An exposed β-strand poses a chemical problem: its backbone offers hydrogen bonds, while its side chains mix greasy surfaces with charges that are costly to bury. The site here, on phosphinothricin acetyltransferase, is such a strand beside a helix, and the binder is a 65-residue miniprotein. Every structure and outcome below is computed, and none has been checked by experiment.

The target: MPAPSATDELVLRDCEAGDIAEITAIYAQAVLTGSASFEIEPPSEIEMARRREALVAGNFPYAVAIVGGELAGYAYAGPYRPRPAYANTVESSVYVREGFQDRGIGRALMMRVIGEAEACGFRQMLAVIGDSNNRASIRLHESLGFRIIGTLQSVGWKHGRWLDTVLVQRALGPGDASPPAGAGR

The starting binder: MREYRYRVEPFEQLSPDDFKFAVFAQEGHRITLIVTRIQREGDESIEELGERAVAKAKAYLASQE

Predicted starting complex, target first:
Amino acid sequence: MPAPSATDELVLRDCEAGDIAEITAIYAQAVLTGSASFEIEPPSEIEMARRREALVAGNFPYAVAIVGGELAGYAYAGPYRPRPAYANTVESSVYVREGFQDRGIGRALMMRVIGEAEACGFRQMLAVIGDSNNRASIRLHESLGFRIIGTLQSVGWKHGRWLDTVLVQRALGPGDASPPAGAGR
Amino acid sequence: MREYRYRVEPFEQLSPDDFKFAVFAQEGHRITLIVTRIQREGDESIEELGERAVAKAKAYLASQE
């Protein structure tokens, strides 16, 4: 099977239920071999489907990247926290399939998720980056307008070592320059 | 017949005359994003290359209907 050529389009579309098997495999690899996720056991396909359904039901962005007919990565934004005062703040996540890294796919996925979150009217986006030595992810987020808010040192234990998380944030749309839709009611 | 609002941003410069652009095709809250390659032909500005990227993305989306 030929590799995707330099002329193949990178196309990002909504995640569909049929994508979940591949998304589950991508995330399982990240869970088992990486530090970006602090999960220890990879979630089942059934659990990953439930996570997608919850996001879709809430009209949150959930996208996949397609290159040469192959699912190369995914990203989504979801609620930052459940209490109502946080309703205008989302947390993003992005994962790129092994073998597809360093090809701009993560950047494209995040550009789309940011754009959709802005179009939905959200006002702030956060991301939690594990670990602090994940310079590629930190640089990616900074290139997209996120600022580093802080590092939570030694908050995770995985792969026989203590891991940090790096919290990053950017404004969406008008940010805090105006009240959100329905404010004061 | 679908009607998208388009915008475009530079995505990556591969060489002095070889660019990728991110074309956002928006319908309501939904965004289709297409990263497409444009080879500069002569003295085109970045804005002119972006316009070509939008045209190429429109043609791609039309071919998928």
């Amino acid at each position: 099977m030929p590799a995707p050529s330099a002329t193949d389009e990178l196309v990002l579309r909504d995640c569909e239920a049929g994508d979940i098997a591949e998304i589950t495999a991508i995330y399982a690899q990240a869970v088992l071999t990486g530090s970006a996720s602090f999960e220890i056991e990879p979630p089942s396909e059934i659990e990953m489907a439930r996570r997608r359904e919850a996001l879709v039901a809430g009209n949150f962005p959930y996208a996949v990247a397609i290159v040469g007919g192959e699912l190369a990565g995914y990203a989504y934004a979801g609620p930052y926290r459940p209490r109502p005062a946080y309703a205008n703040t989302v947390e993003s996540s992005v994962y790129v399939r092994e073998g597809f890294q360093d090809r701009g796919i993560g950047r494209a996925l995040m550009m789309r998720v940011i754009g959709e979150a802005e179009a939905c009217g959200f006002r702030q986006m956060l991301a939690v980056i594990g670990d602090s030595n994940n310079r590629a992810s930190i640089r990616l987020h900074e290139s997209l307008g996120f600022r580093i808010i802080g590092t939570l040192q030694s908050v995770g234990w995985k792969h026989g070592r203590w891991l940090d998380t790096v919290l990053v944030q950017r404004a969406l749309g008008p940010g805090d320059a105006s009240p959100p839709a329905g404010a004061g009611r | 017949m679908r009607e998208y609002r388009y915008r475009v941003e530079p995505f990556e410069q591969l060489s002095p005359d070889d660019f990728k652009f991110a074309v956002f095709a928006q319908e309501g809250h939904r965004i289709t994003l297409i990263v497409t390659r444009i080879q500069r032909e002569g003295d085109e500005s970045i804005e002119e290359l972006g316009e070509r990227a939008v045209a190429k993305a429109k043609a791609y989306l039309a071919s998928q209907e």

Binder residues 33 and 35 pair, backbone to backbone, with target Leu12 and Leu10. Each step edits the binder and is compared with the reference, the best design so far.

The binder's Phe11 rests on target Gly104, Arg107, Ala108 and Met111, and its Phe24 on Met111. Its Ile31 lies against Gly115 and Glu116, with backbone hydrogen bonds to Arg112 and Glu116. Do leucine in place of Phe11, valine in place of Phe24 and tyrosine in place of Ile31 damage binding? They do; predicted binding suffers, and no reliable pose emerges. Losing two rings and enlarging a third side chain may spoil the fit to the helix, but the effects cannot be separated.

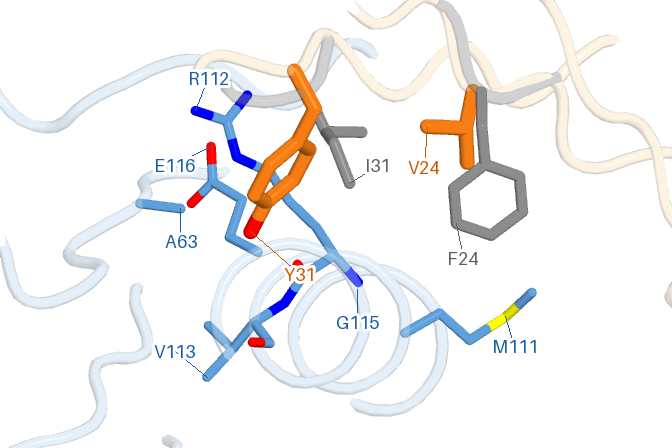
Tyrosine at 31 and valine at 24, overlaid on the reference pose near target Met111, Arg112 and Glu116, with old side chains gray, new ones orange and target residues blue. The close-ups each come from a single predicted structure, whose polar contacts are dashed; the description keeps to bonds found in a majority of the models.

Binder Leu33 touches target Leu12, Met111 and Arg112, while Ile34 covers Glu9 and Val11. Do methionine in place of Leu33 and phenylalanine in place of Ile34 help or hurt? They help in the prediction, and both enter the reference. Met33 keeps the backbone pairing and packing with Leu12, and Phe34 covers the same pair as before. Several contacts with the target helix disappear, so the gain may come from a better fit along the strand.

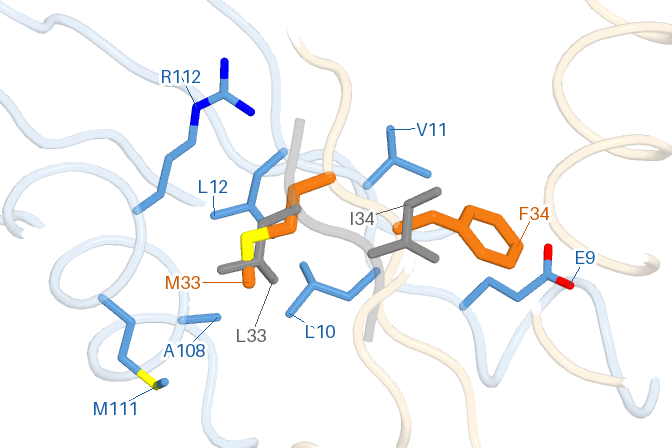
Methionine at 33 and phenylalanine at 34, with target Glu9, Val11, Leu12 and Arg112.

With Met33 against target Leu12 and Phe34 against Glu9 and Val11, do phenylalanine in place of Met33 and tyrosine in place of Phe34 make the binder stickier? No, it is predicted to be far less sticky, with no dependable pose. A rigid ring may not fit where methionine can bend, though the tyrosine could contribute.

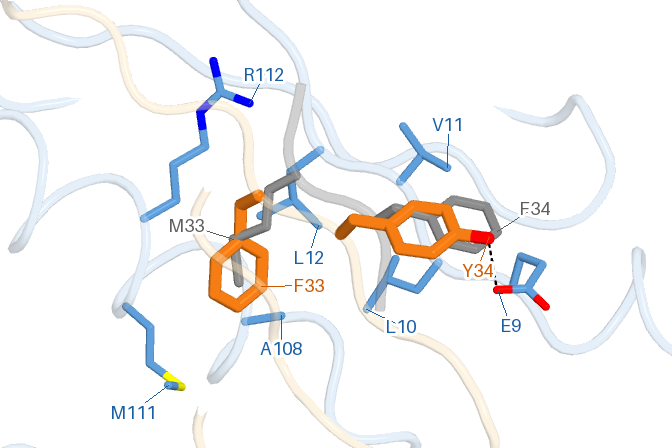
Phenylalanine at 33 and tyrosine at 34, with target Glu9, Val11, Leu12 and Met111.

Does glutamine in place of Phe34, the ring over target Glu9 and Val11, damage binding? It does; predicted binding falls steeply and the docking becomes uncertain. A flexible, polar amide is probably a poor cover for valine's greasy surface.

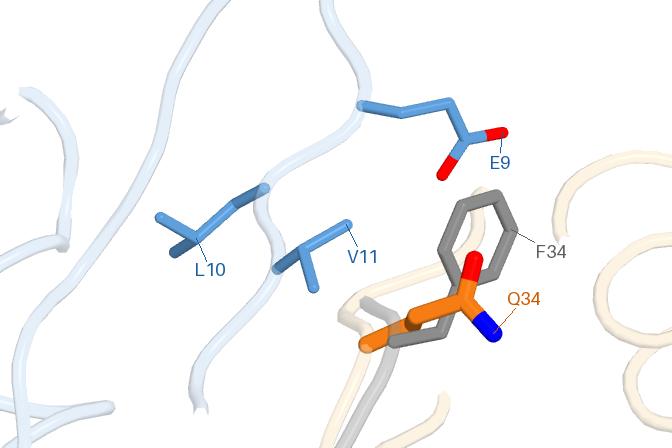
Glutamine at 34, with target Glu9, Leu10 and Val11.

Binder Leu14 has no lasting contact with the target, whereas Met33 meets Leu12. Do isoleucine in place of Leu14 and valine in place of Met33 help or hurt? They hurt the prediction badly, leaving no trustworthy pose. Valine may be too short for Leu12, or the isoleucine may disturb the binder's fold.

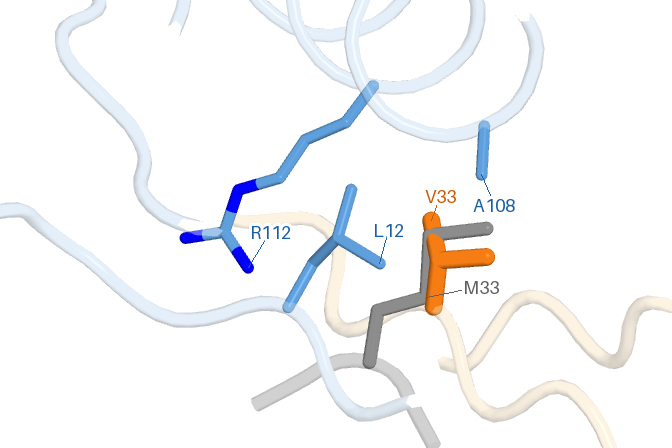
Valine at 33, with target Leu12, Ala108 and Arg112.

Binder Lys20 only grazes target Arg103, and Arg30 currently has no regular partner. Do leucine in place of Lys20 and leucine in place of Arg30 make the binder stickier? No, far less sticky in the model, which cannot settle on a pose. Such sparse contacts do not explain the loss.

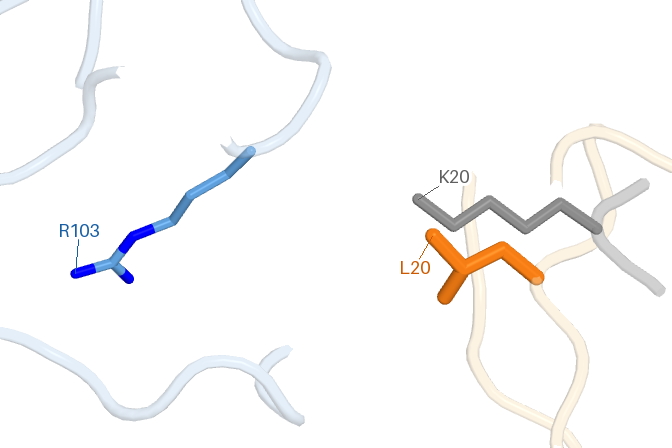
Leucine at 20, with target Arg103.

Binder Val35 pairs with the backbone of target Leu10 and touches its side chain. Does phenylalanine in place of Val35 damage binding? It doesn't; predicted binding improves, and the edit joins the reference. The ring preserves both interactions and also reaches Leu12 and Met1, although binder Phe11 leaves Ala108 and Met111. Spanning two leucines probably buries more nonpolar surface than valine can.

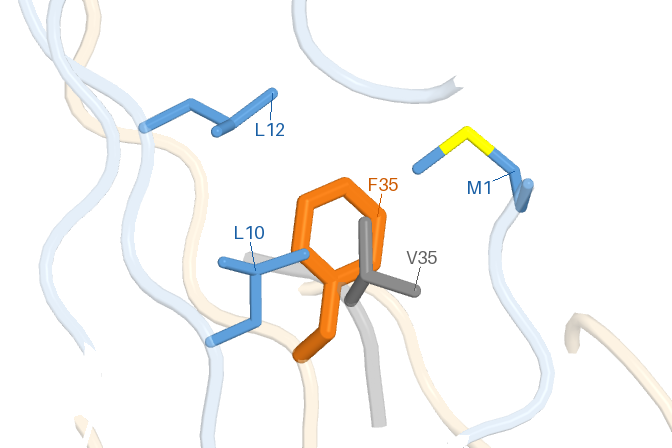
Phenylalanine at 35, with target Met1, Leu10 and Leu12.

Tyr60 reaches from the binder's helix to target Val11. Does valine in place of Tyr60 help or hurt? It hurts predicted binding severely, and no convincing pose remains. Valine is likely too short to bridge the gap, and it also suits a helix less well.

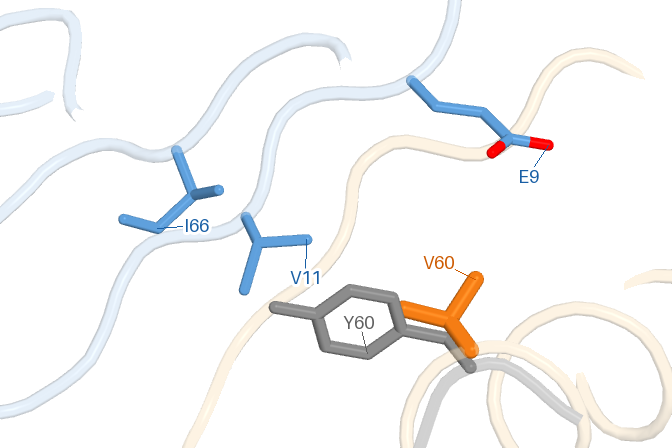
Valine at 60, overlaid on the reference pose near target Glu9, Val11 and Ile66.

Binder Arg30 now forms a salt bridge with target Glu16, Thr32 brushes Val11, Leu12 and Arg13, and Thr36 lies against Glu9. Do alanine in place of Arg30, isoleucine in place of Thr32 and valine in place of Thr36 make the binder stickier? No, much less sticky by prediction, with no secure placement. Removing a charge and two hydroxyls may leave this charged strand short of polar partners.

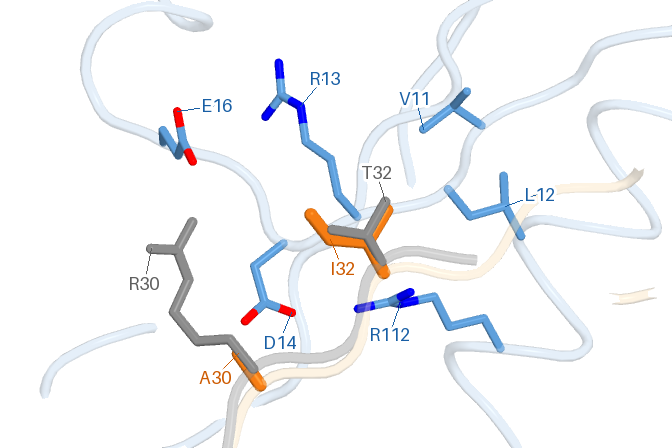
Isoleucine at 32 and alanine at 30, overlaid on the reference pose near target Arg13, Asp14 and Glu16.

Binder Lys20 skims target Ala3 and Pro4, Phe35 spans Met1, Leu10 and Leu12, and Tyr60 meets Val11. Do tyrosine in place of Lys20, methionine in place of Phe35 and aspartate in place of Tyr60 damage binding? They do; predicted binding drops sharply and the pose is unresolved. Two rings leave the interface, and aspartate brings negative charge toward an acidic strand, so several causes are plausible.

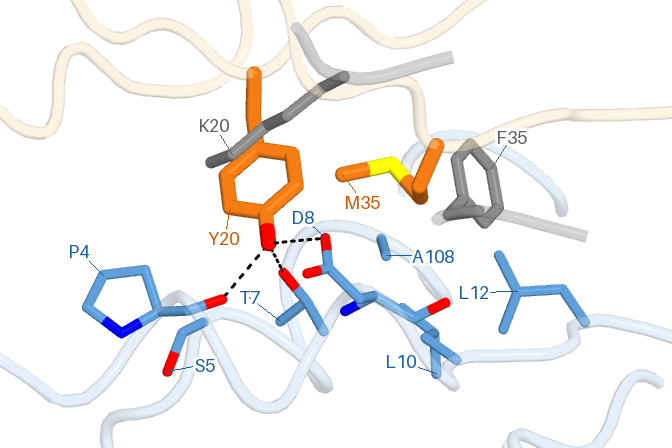
Methionine at 35 and tyrosine at 20, with target Pro4, Leu10 and Leu12.

Phe34 covers target Glu9 and Val11, and Thr36 also touches Glu9. Do tyrosine in place of Phe34 and valine in place of Thr36 help or hurt? They hurt greatly in the model, which finds no reliable arrangement. Valine resembles threonine in shape but cannot offer Glu9 a hydroxyl; this pair alone does not show which edit matters.

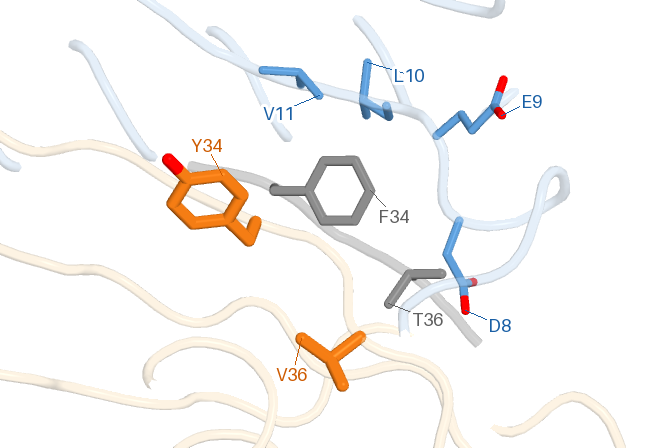
Tyrosine at 34 and valine at 36, with target Asp8, Glu9 and Val11.

Binder Phe11 now touches target Met1, Arg30 pairs with Glu16, and Phe34 sits over Glu9 and Val11. Do leucine in place of Phe11, phenylalanine in place of Arg30 and tyrosine in place of Phe34 make the binder stickier? No, it is predicted to be about equally sticky, and the reference stands. Leu11 has no stable contact, Phe30 just grazes Asp14, and Tyr34 keeps both partners. Since tyrosine is tolerated here, suspicion for its earlier losses shifts toward the accompanying Phe33 and Val36.

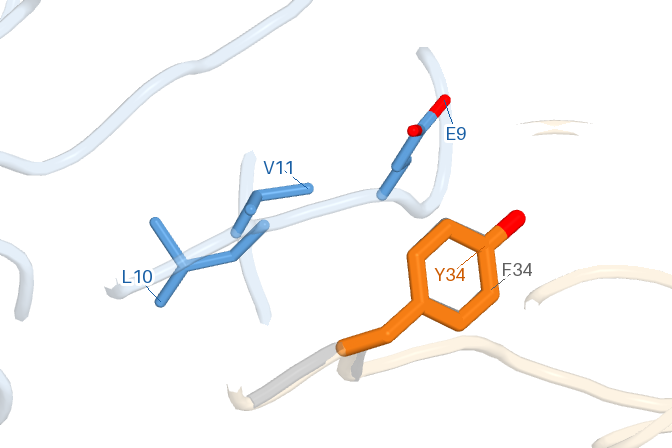
Tyrosine at 34, with target Glu9, Leu10 and Val11.

Binder Thr32 lightly touches target Val11, Leu12 and Arg13, while Lys56 forms a salt bridge with Glu9. Do proline in place of Thr32 and arginine in place of Lys56 damage binding? They do; predicted binding suffers. The binder shifts, bringing Pro32 against Leu12, Met111 and Arg112, with a backbone hydrogen bond to Arg112. Phe11 and Lys20 gain contacts too, but Arg56 hardly reaches Glu9, the Arg30 salt bridge breaks, Ile31 loses its bond to Arg112, and Met33 no longer packs against Leu12. Proline may distort the pairing strand, and the new contacts apparently cannot compensate.

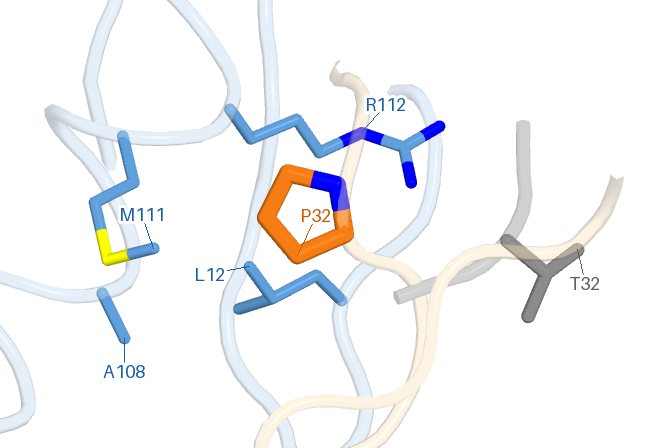
Proline at 32, with the previous binder overlaid on the new pose near target Leu12, Met111 and Arg112.

Binder Glu3 and His29 have no persistent target contacts, and Phe11 touches Met1. Do lysine in place of Glu3, glycine in place of Phe11 and asparagine in place of His29 help or hurt? They help predicted binding, and all three pass into the reference. None of the new loop residues holds on to the target, so the contacts leave this gain unexplained.

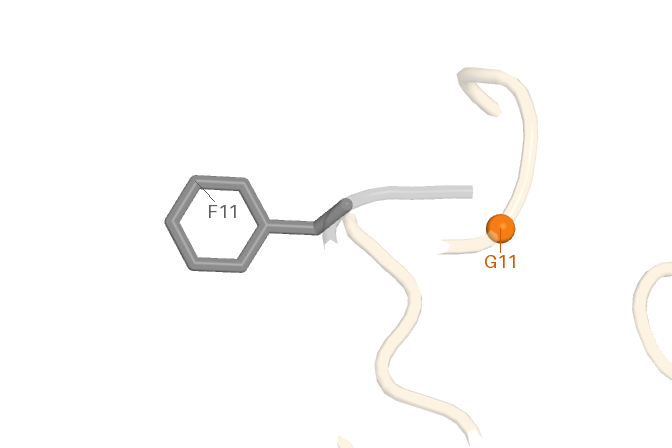
Glycine at 11, with the previous binder overlaid on the new pose and no target residue near enough to draw.

Binder Arg30 now only brushes target Asp14 and Glu16, Phe35 spans Leu10 and Leu12, and Lys56 pairs with Glu9. Do serine in place of Arg30, leucine in place of Phe35 and arginine in place of Lys56 make the binder stickier? No, less sticky in the prediction. Ser30 grazes Asp14 and Thr32 gains Arg13, but Leu35 holds only Leu10 and Arg56 again fails to form the salt bridge. Either lost contact could account for the decline.

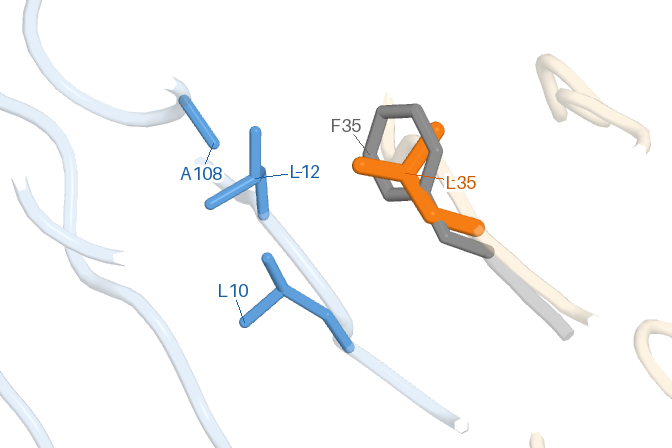
Leucine at 35, with target Leu10, Leu12 and Ala108.

Arg30 skims target Asp14 and Glu16, and Met33 now lies against both Leu12 and Arg112. Do asparagine in place of Arg30 and phenylalanine in place of Met33 damage binding? They do; predicted binding is far weaker, without a credible pose. Phe33 again accompanies a large loss, suggesting crowding, although it is not tested alone.

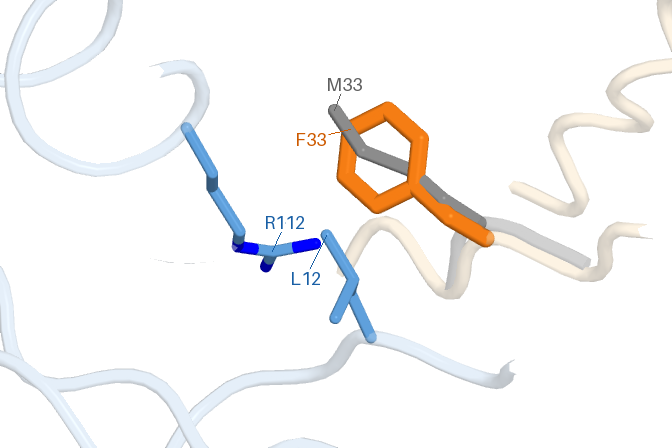
Phenylalanine at 33, overlaid on the reference pose near target Leu12 and Arg112.

Binder Arg30 remains loosely beside target Asp14 and Glu16, Phe34 covers Glu9 and Val11, and Tyr60 also touches Val11. Do glutamine in place of Arg30, leucine in place of Phe34 and tryptophan in place of Tyr60 help or hurt? They hurt the prediction heavily, and the binder's position becomes doubtful. Reshaping both side chains around Val11 may undo their joint fit.

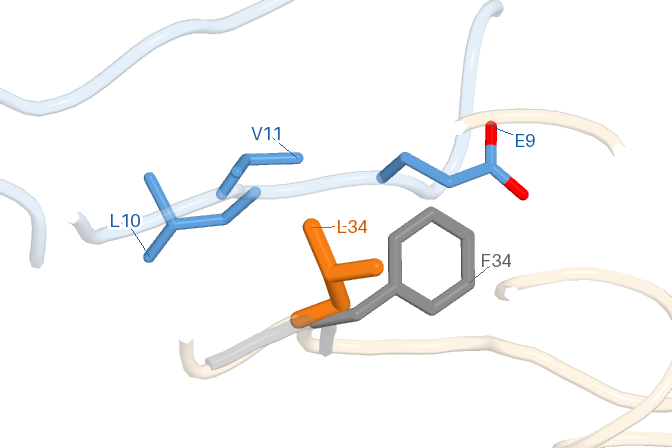
Leucine at 34, overlaid on the reference pose near target Glu9, Leu10 and Val11.

The best design overall carries Lys3, Gly11, Asn29, Met33, Phe34 and Phe35. It is predicted to bind far better than the start, with a confidently modelled interface.

Its sequence: MRKYRYRVEPGEQLSPDDFKFAVFAQEGNRITMFFTRIQREGDESIEELGERAVAKAKAYLASQE

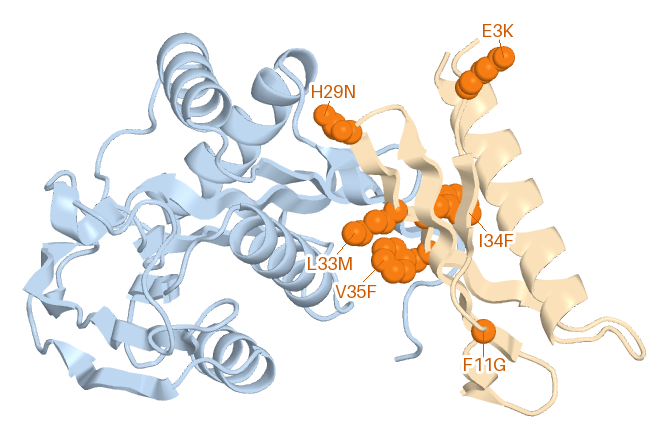
The final complex, with the target pale blue, the binder pale orange and side chains that differ from the start as orange spheres.

For this target, the predictions favor a binder strand whose positions 33 and 35 pair with the backbone of Leu12 and Leu10, flanked by a backbone bond from Ile31 to Arg112 and by Arg37 against Asp8. On one face, they favor flexible methionine at 33, against Leu12 and Arg112, and phenylalanine at 35, across both leucines. On the other, they favor an aromatic ring at 34 and tyrosine at 60 around Val11, with Thr36 hydrogen bonding to Glu9 and Lys56 balancing its charge.

The clearest edits to avoid are glutamine at 34 and valine at 60, each a large predicted loss by itself. Proline at 32, phenylalanine or valine at 33, methionine or leucine at 35, valine at 36 and arginine at 56 also look unfavorable, though each is seen only alongside other edits.